# Tuning a minibinder against a MerR family transcriptional regulator

The target was a MerR family transcriptional regulator, possibly just one domain of it. The site was mostly helical, combining a charged stretch rich in arginine with a run of hydrophobic side chains.

Target sequence: MKHSPEFNDIIMSLDELISACGQERQWVIELIEENIIEYDVPEREQFTGYQLTTVRRASRLSRDFEASVPAIGLILELLAEVEQLRQLKRQLDMQAPVIEINIEHLK

Starting minibinder: SILDNLDEILEELKEIEKKENNIYVKVFISLIETLKNKLEKGEEFSPESIGDVIDVIEIIRIFFKEAGFKSDEAFEKVKRQLLQ

Backbone model:
Amino acid sequence: MKHSPEFNDIIMSLDELISACGQERQWVIELIEENIIEYDVPEREQFTGYQLTTVRRASRLSRDFEASVPAIGLILELLAEVEQLRQLKRQLDMQAPVIEINIEHLK
Amino acid sequence: SILDNLDEILEELKEIEKKENNIYVKVFISLIETLKNKLEKGEEFSPESIGDVIDVIEIIRIFFKEAGFKSDEAFEKVKRQLLQ
Repeated sequence: MKHSPEFNDIIMSLDELISACGQERQWVIELIEENIIEYDVPEREQFTGYQLTTVRRASRLSRDFEASVPAIGLILELLAEVEQLRQLKRQLDMQAPVIEINIEHLK
Repeated sequence: SILDNLDEILEELKEIEKKENNIYVKVFISLIETLKNKLEKGEEFSPESIGDVIDVIEIIRIFFKEAGFKSDEAFEKVKRQLLQ
């Protein structure tokens, strides 16, 4: 289990990234080749917690949908666009009364 | 049932595929077929995976709106059923 506070400050090697995600080396290399994750410094092959989060999501998509790496790239690209649209929608809705919106949560 | 709702989505995707050769449509068909197969086998998804699955369903839903399809109901039912 590698969920610790130092993810915000940690630079990971490729080997460390592979170990943290539970996938084969070649699979992770394909993520790099498909530009799904990017090096912070390409010459050093170094990654941060942002890349780890992406790799773990890609790993779940591979498991849950049996998606190929190219398909994962398409999915993640579309998810990023959807998240941008959701953020814009939330900004437009921020003026609504929040208390009245929260009626569904009566559990 | 969730399988019936997934079949409805899949049929519409296949109709789009007949009209246009589109890499996104082929990927979406594969994703829905895999999800359907796993649910038929009784596979369970972790809470993190449910979020990812719902996001994928929403991507396909947005694609349907872009393609001019009217019905949203099957997507909403699948999302509700996954959250139950």

All structures and binding effects here are model predictions, not experimental findings.

The 84-residue binder faced the target with helices 2 and 3 and the loop between them. Mutations are always in the binder, and each mutant was compared with its parent, the best design up to that point.

## 1. Tyr24Phe/Ser49Ala

Tyr24, in helix 2, packed against target Leu74 and Leu78, while Ser49, in helix 3, hydrogen-bonded to target Arg63 and Asp64. Relative to the parent, Tyr24Phe/Ser49Ala weakened the predicted association.

Phe24 kept the leucine contacts, but Ala49 only grazed Asp64, and binder Lys38 lost its salt bridge to target Glu66. The missing serine hydroxyl is the likelier culprit, although neither mutation was tested alone.

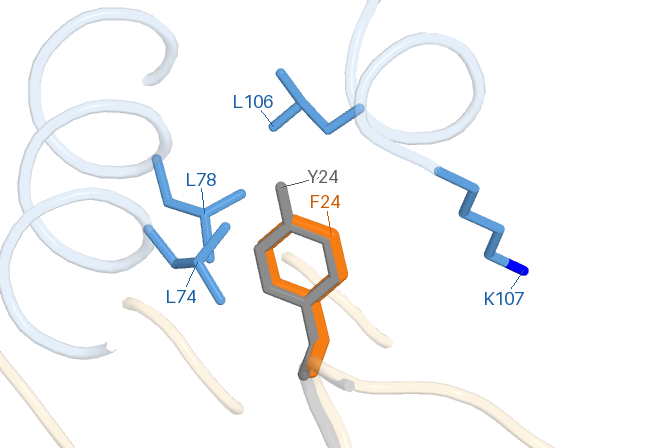
Tyr24Phe near target Leu74, Leu78, Leu106 and Lys107, with the old side chain in gray, the new one in orange and target residues in blue. The close-ups each come from a single predicted structure, whose polar contacts are dashed; a bond that most other predictions lack is treated as absent in the text.

## 2. Leu35Met

Leu35, in helix 2, only brushed target Phe65. With Leu35Met, the modelled complex seemed about as tightly bound as before.

The flexible methionine reached Phe65, but the pose shifted, and binder Phe28 and Leu31 lost target Leu78 and Ile75, respectively. Gains and losses probably cancelled, and Leu35 stayed.

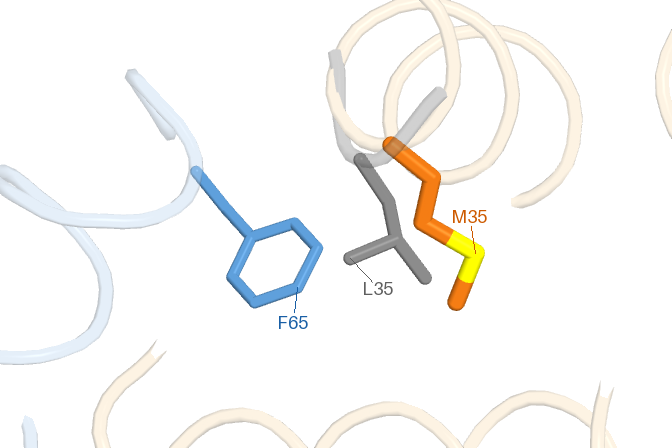
Leu35Met beside target Phe65.

## 3. Leu35Ile/Glu58Ile

Leu35 lay at the edge of target Phe65, and Glu58, in helix 3, made slight contact with target Arg86. In our computational screen, Leu35Ile/Glu58Ile was predicted to weaken binding sharply.

Ile35 packed against Phe65 and Ile58 hardly met Arg86. Binder Lys38 lost both its hydrogen bond to the target Arg63 backbone and its hold on Glu66. That disruption, or the removal of an acid near an arginine, could explain the drop.

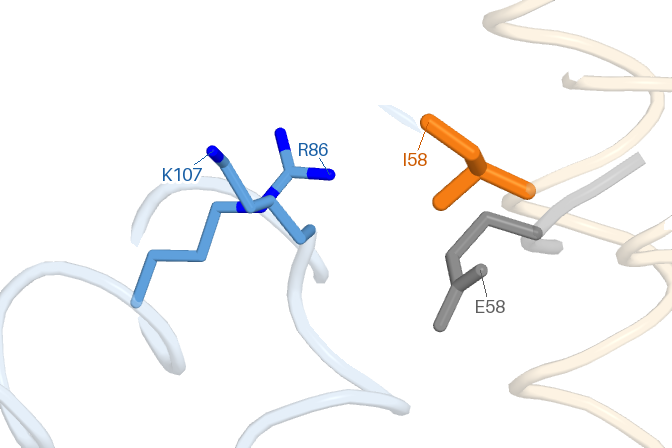
Glu58Ile with target Arg86 and Lys107.

## 4. Ile59Thr

Ile59, in helix 3, rested on target Leu78 and Leu79. By the model's reckoning, the Ile59Thr variant was about as good a binder as the parent.

The smaller, more polar threonine kept Leu78 and gave up Leu79, suggesting that a large hydrophobe was dispensable here. The parent was retained.

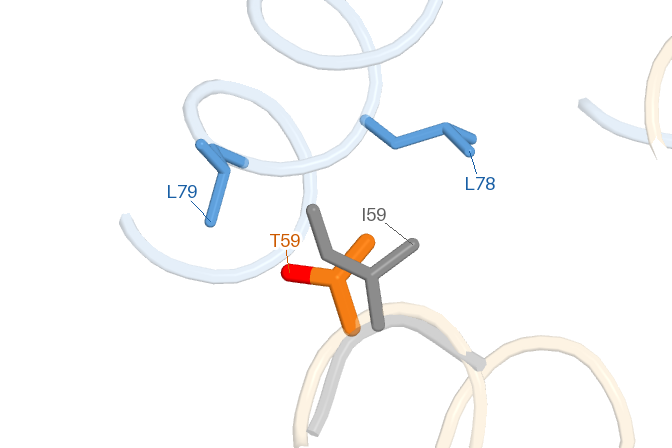
Ile59Thr with target Leu78 and Leu79.

## 5. Leu31Asn/Thr34Val

In helix 2, Leu31 packed against target Phe65 and Ile75. Thr34 touched target Phe65 and Glu66 and hydrogen-bonded to the Phe65 backbone. In the Leu31Asn/Thr34Val variant, predicted recognition of the target was better.

Asn31 kept Phe65, while binder Val27 picked up Ile75. Val34 held Phe65 and Glu66 without the hydrogen bond. Valine is shaped like threonine but has a methyl in place of the hydroxyl, which may suit an aromatic neighbour, though the credit belongs to the pair. This mutant became the parent.

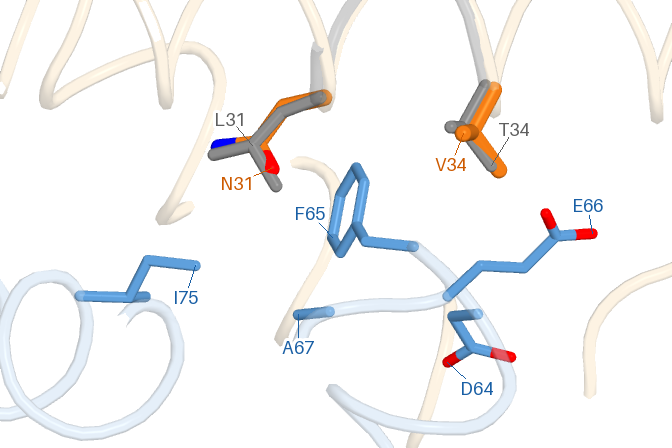
Leu31Asn and Thr34Val with target Asp64, Phe65, Glu66, Ala67 and Ile75.

## 6. Val25Ala/Ala67Asn

Neither Val25, in helix 2, nor Ala67, in helix 3, had a steady contact with the target. Relative to the parent, Val25Ala/Ala67Asn did not appreciably alter the predicted association.

The replacements also stayed clear of the target, which probably explains the indifference. Neither was kept.

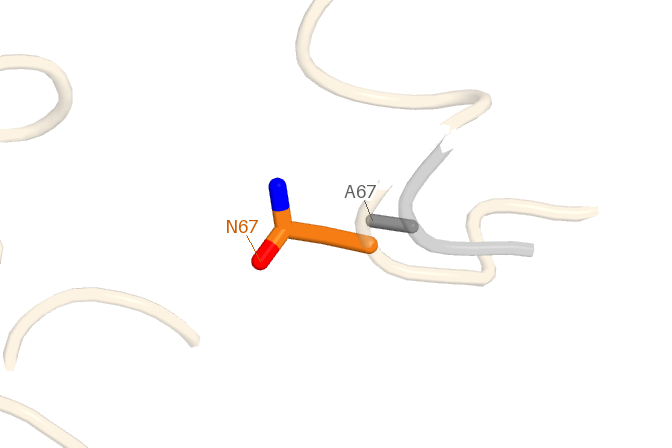
Ala67Asn, with no target residue close enough to draw.

## 7. Ala67Asn

This mutant changed only Ala67, which lay off the interface. With Ala67Asn, the modelled complex seemed just as tightly bound.

Asn67 again found no partner. Read with the previous mutant, this suggested that Val25Ala had been neutral too. The parent stood.

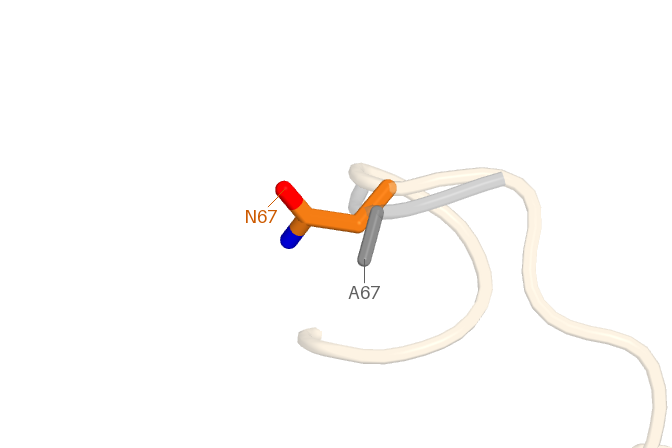
Ala67Asn on its own, with no target residue in range.

## 8. Glu76Asp

Glu76 sat in binder helix 4, without lasting target contact. In our computational screen, Glu76Asp was predicted to leave binding essentially unchanged.

Asp76 preserved the charge and likewise touched nothing on the target. Binder Ile23 picked up target Leu74 to no evident benefit, and the mutation was dropped.

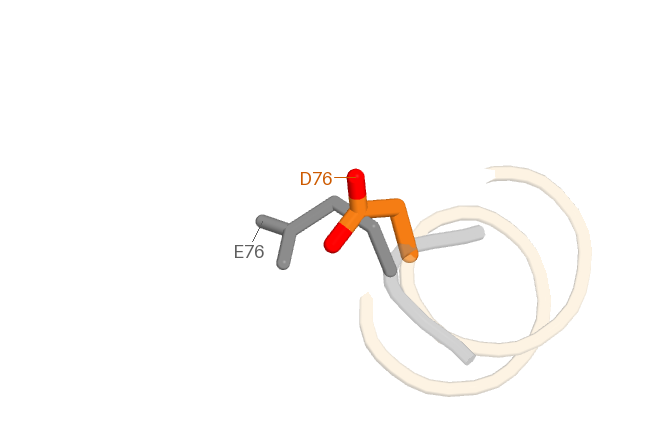
Glu76Asp, with no target residue near enough to show.

## 9. Asn31Phe/Val34Thr

Asn31 and Val34 both lay against target Phe65, with Val34 also touching Glu66. By the model's reckoning, the Asn31Phe/Val34Thr variant was a weaker binder than the parent.

Both new residues touched Phe65, but Thr34 lost Glu66 and did not recover its original hydrogen bond. Binder Val56 came off Phe65, and the Lys38 hydrogen bond moved from the backbone of target Arg63 to that of Asp64. The large ring may have crowded this patch, or the valine may have been missed.

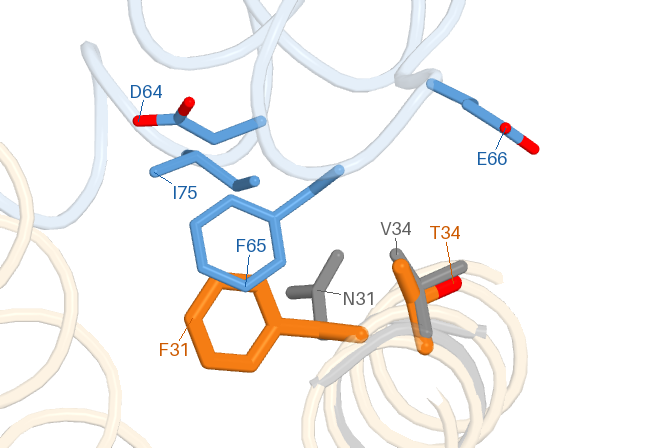
Asn31Phe and Val34Thr with target Asp64, Phe65, Glu66 and Ile75.

## 10. Glu48Asp/Asp52Glu

In helix 3, Glu48 packed against target Arg60. Asp52 formed salt bridges with target Arg57 and Arg60, while lying near the like-charged Asp64. In the Glu48Asp/Asp52Glu variant, predicted recognition of the target was far poorer.

The shorter Asp48 scarcely reached Arg60, whereas Glu52 kept the salt bridges and packed against the same arginines. The contacts do not fully explain so large a loss, but with charge unchanged, side-chain reach probably mattered.

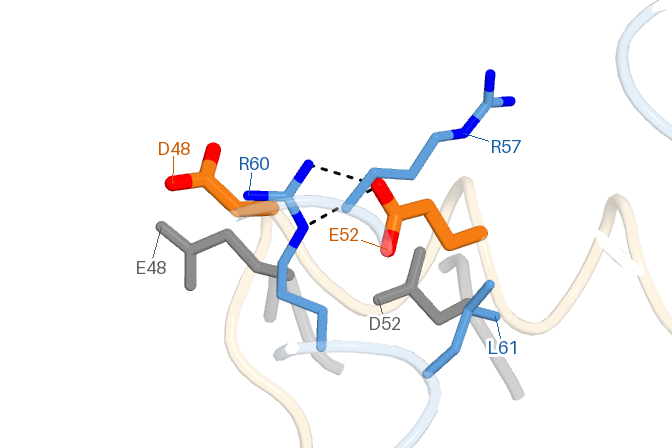
Glu48Asp and Asp52Glu with target Arg57, Arg60 and Leu61.

## 11. Val34Thr/Lys38Met

Val34 packed against target Phe65 and Glu66. A turn further along helix 2, Lys38 hydrogen-bonded to the target Arg63 backbone, leaned on Asp64 and formed a salt bridge with Glu66. Relative to the parent, Val34Thr/Lys38Met greatly weakened the predicted association.

The model could not place this mutant reliably, so no new contacts could be read. Thr34 had been compatible with a defined pose before, which points toward Lys38Met. Methionine has much of lysine's length but lacks its charged, hydrogen-bonding amine.

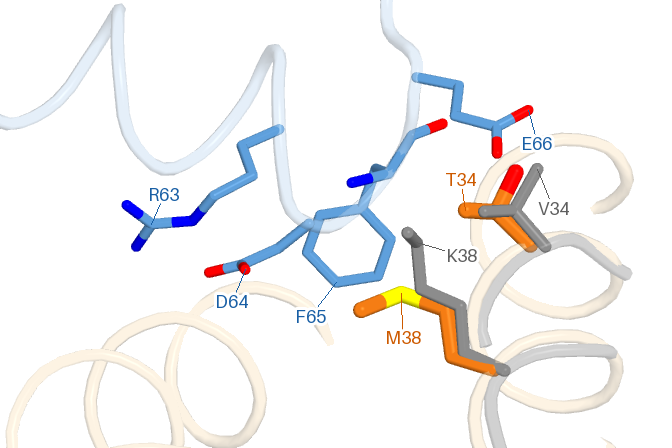
Val34Thr and Lys38Met, overlaid on the parent's pose, with target Arg63, Asp64, Phe65 and Glu66.

## 12. Asn31Ala/Ile59Val

Asn31 touched target Phe65, and Ile59 touched target Leu78 and Leu79. With Asn31Ala/Ile59Val, the modelled complex seemed about as tightly bound as the parent's.

Ala31 still reached Phe65, and Val59 added target Val82 to the leucines. Binder Tyr24 also gained a hydrogen bond to target Glu77. Unless the mutations offset each other, the asparagine amide was not essential. Neither was carried forward.

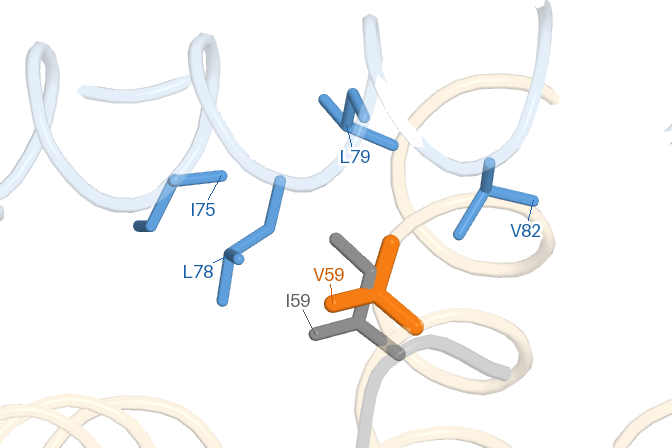
Ile59Val with target Ile75, Leu78, Leu79 and Val82.

## 13. Ile59Ser

The parent still had Ile59 against target Leu78 and Leu79. In our computational screen, Ile59Ser was predicted to strengthen binding.

Ser59 touched only Leu78, and binder Asp55 lost Leu79. Meanwhile, binder Ile23 gained target Leu74 and Tyr24 hydrogen-bonded to target Glu77. Those gains had also appeared in the neutral previous mutant, so they cannot be the whole explanation. Since threonine and valine had brought no improvement in their backgrounds, a small, unbranched side chain may have let the helices settle better. Ile59Ser joined the parent.

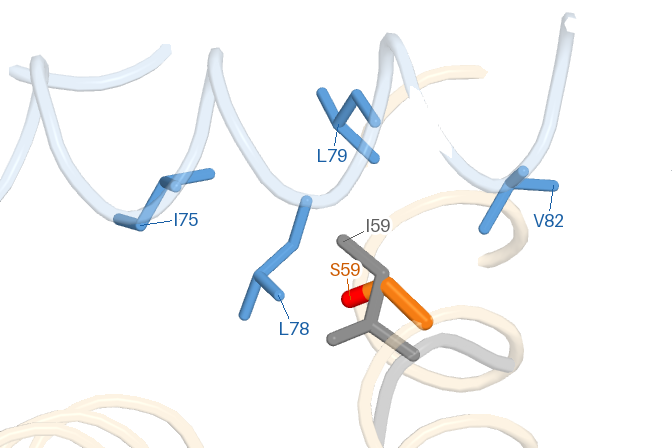
Ile59Ser with target Ile75, Leu78, Leu79 and Val82.

## 14. Val53Leu

Val53, in helix 3, packed against target Phe65. By the model's reckoning, the Val53Leu variant was a weaker binder than the parent.

Leu53 still touched Phe65, and binder Lys38 even regained a salt bridge to target Glu66 that the current parent lacked. No lost contact accounted for the result, but leucine may have been too bulky beside the ring.

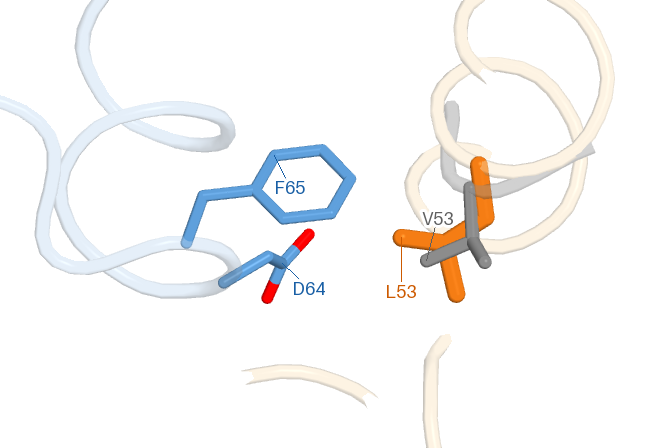
Val53Leu with target Asp64 and Phe65.

## 15. Leu35Phe/Asp52Asn

Leu35 skimmed target Phe65, and Asp52 paired with target Arg57 and Arg60, close to Asp64. In the Leu35Phe/Asp52Asn variant, predicted recognition of the target was poorer.

Phe35 remained marginal to Phe65. Asn52 traded the salt bridges for hydrogen bonds to Asp64 and the Arg60 backbone, and binder Asp55 also lost Arg57. Although binder Glu48 gained a salt bridge to target Arg63, giving up the charge probably cost more than relieving the repulsion returned. A contribution from Phe35 could not be excluded.

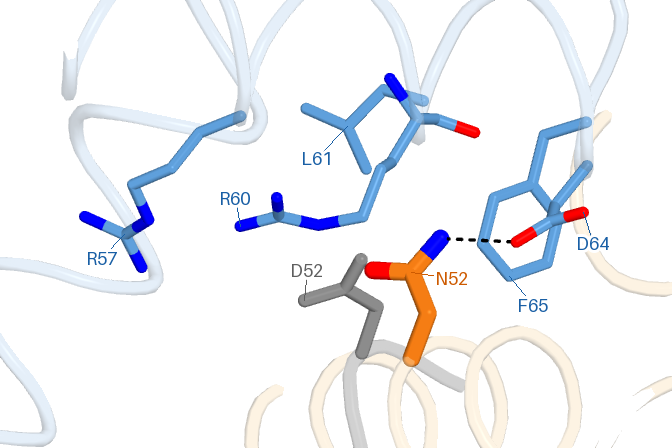
Asp52Asn with target Arg57, Arg60, Leu61, Asp64 and Phe65.

## 16. Val34Asn/Lys38Tyr

Val34 rested on target Phe65 and Glu66, while Lys38 touched target Asp64 and hydrogen-bonded to the Arg63 backbone. Relative to the parent, Val34Asn/Lys38Tyr severely weakened the predicted association.

No trustworthy binding mode emerged. Tyrosine is bulky and uncharged, a poor stand-in for lysine beside acidic residues, and asparagine removed a hydrophobic surface. Lys38 was again implicated, but it had not been changed alone.

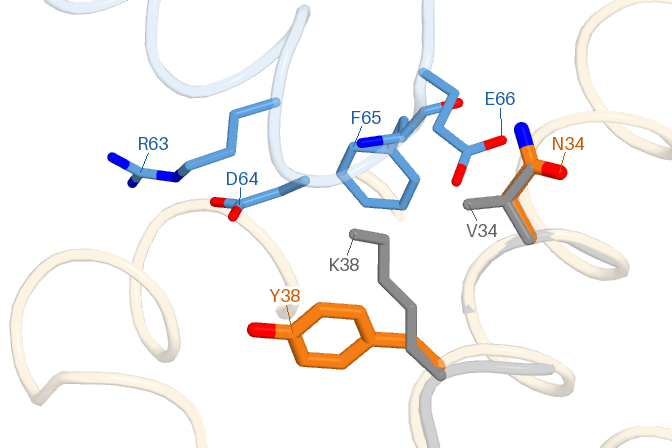
Val34Asn and Lys38Tyr, overlaid on the parent's pose, with target Arg63, Asp64, Phe65 and Glu66.

## 17. Glu15Lys

Glu15, in helix 1, had no persistent target contact. With Glu15Lys, the modelled complex seemed just as tightly bound.

Lys15 also stayed off the target, probably too far away for the charge reversal to matter. Contacts shifted a little around binder Glu58 and Ser59, and the parent was kept.

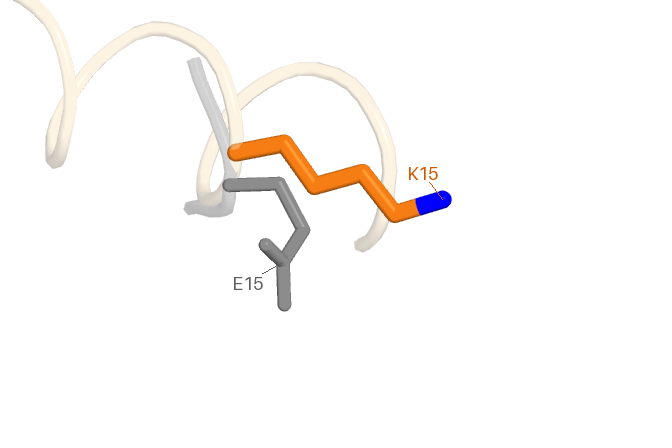
Glu15Lys, with no target residue close enough to draw.

## What this target wants from a binder

The best design was mutant 13, carrying Leu31Asn/Thr34Val/Ile59Ser. It was predicted to bind better than the starting design, with a confidently modelled interface.

Final sequence: SILDNLDEILEELKEIEKKENNIYVKVFISNIEVLKNKLEKGEEFSPESIGDVIDVIESIRIFFKEAGFKSDEAFEKVKRQLLQ

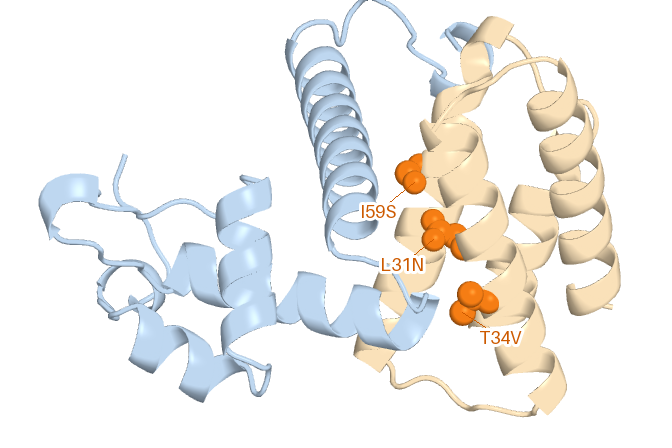
The final complex, with the target in pale blue, the binder in pale orange and side chains that differ from the start as orange spheres.

The predictions favored compact side chains around target Phe65: valine at binder positions 34, 53 and 56, and asparagine or perhaps alanine at 31. Further along, binder Ile23, Tyr24, Val27 and Phe28 covered target Leu74, Ile75 and Leu78, and Ile62 met Val82 and Leu85, though most of these positions were never varied. At binder position 59, serine was preferred even though it faced a leucine.

On the polar side, the predictions favored binder Glu48, Asp52 and Asp55 opposite target Arg57, Arg60 and Arg86, with Ser49 and Lys38 hydrogen-bonding around target Arg63 and Asp64. Much of that evidence came from double mutants, so individual contributions remained uncertain.

The model argued against extra bulk at 53 and possibly 31, exchanging the acids at 48 and 52, neutralizing Asp52, and replacing Ser49, Glu58 or especially Lys38 together with Val34. Mutations off the interface made little predicted difference, and additional contacts alone were no guarantee of a better design.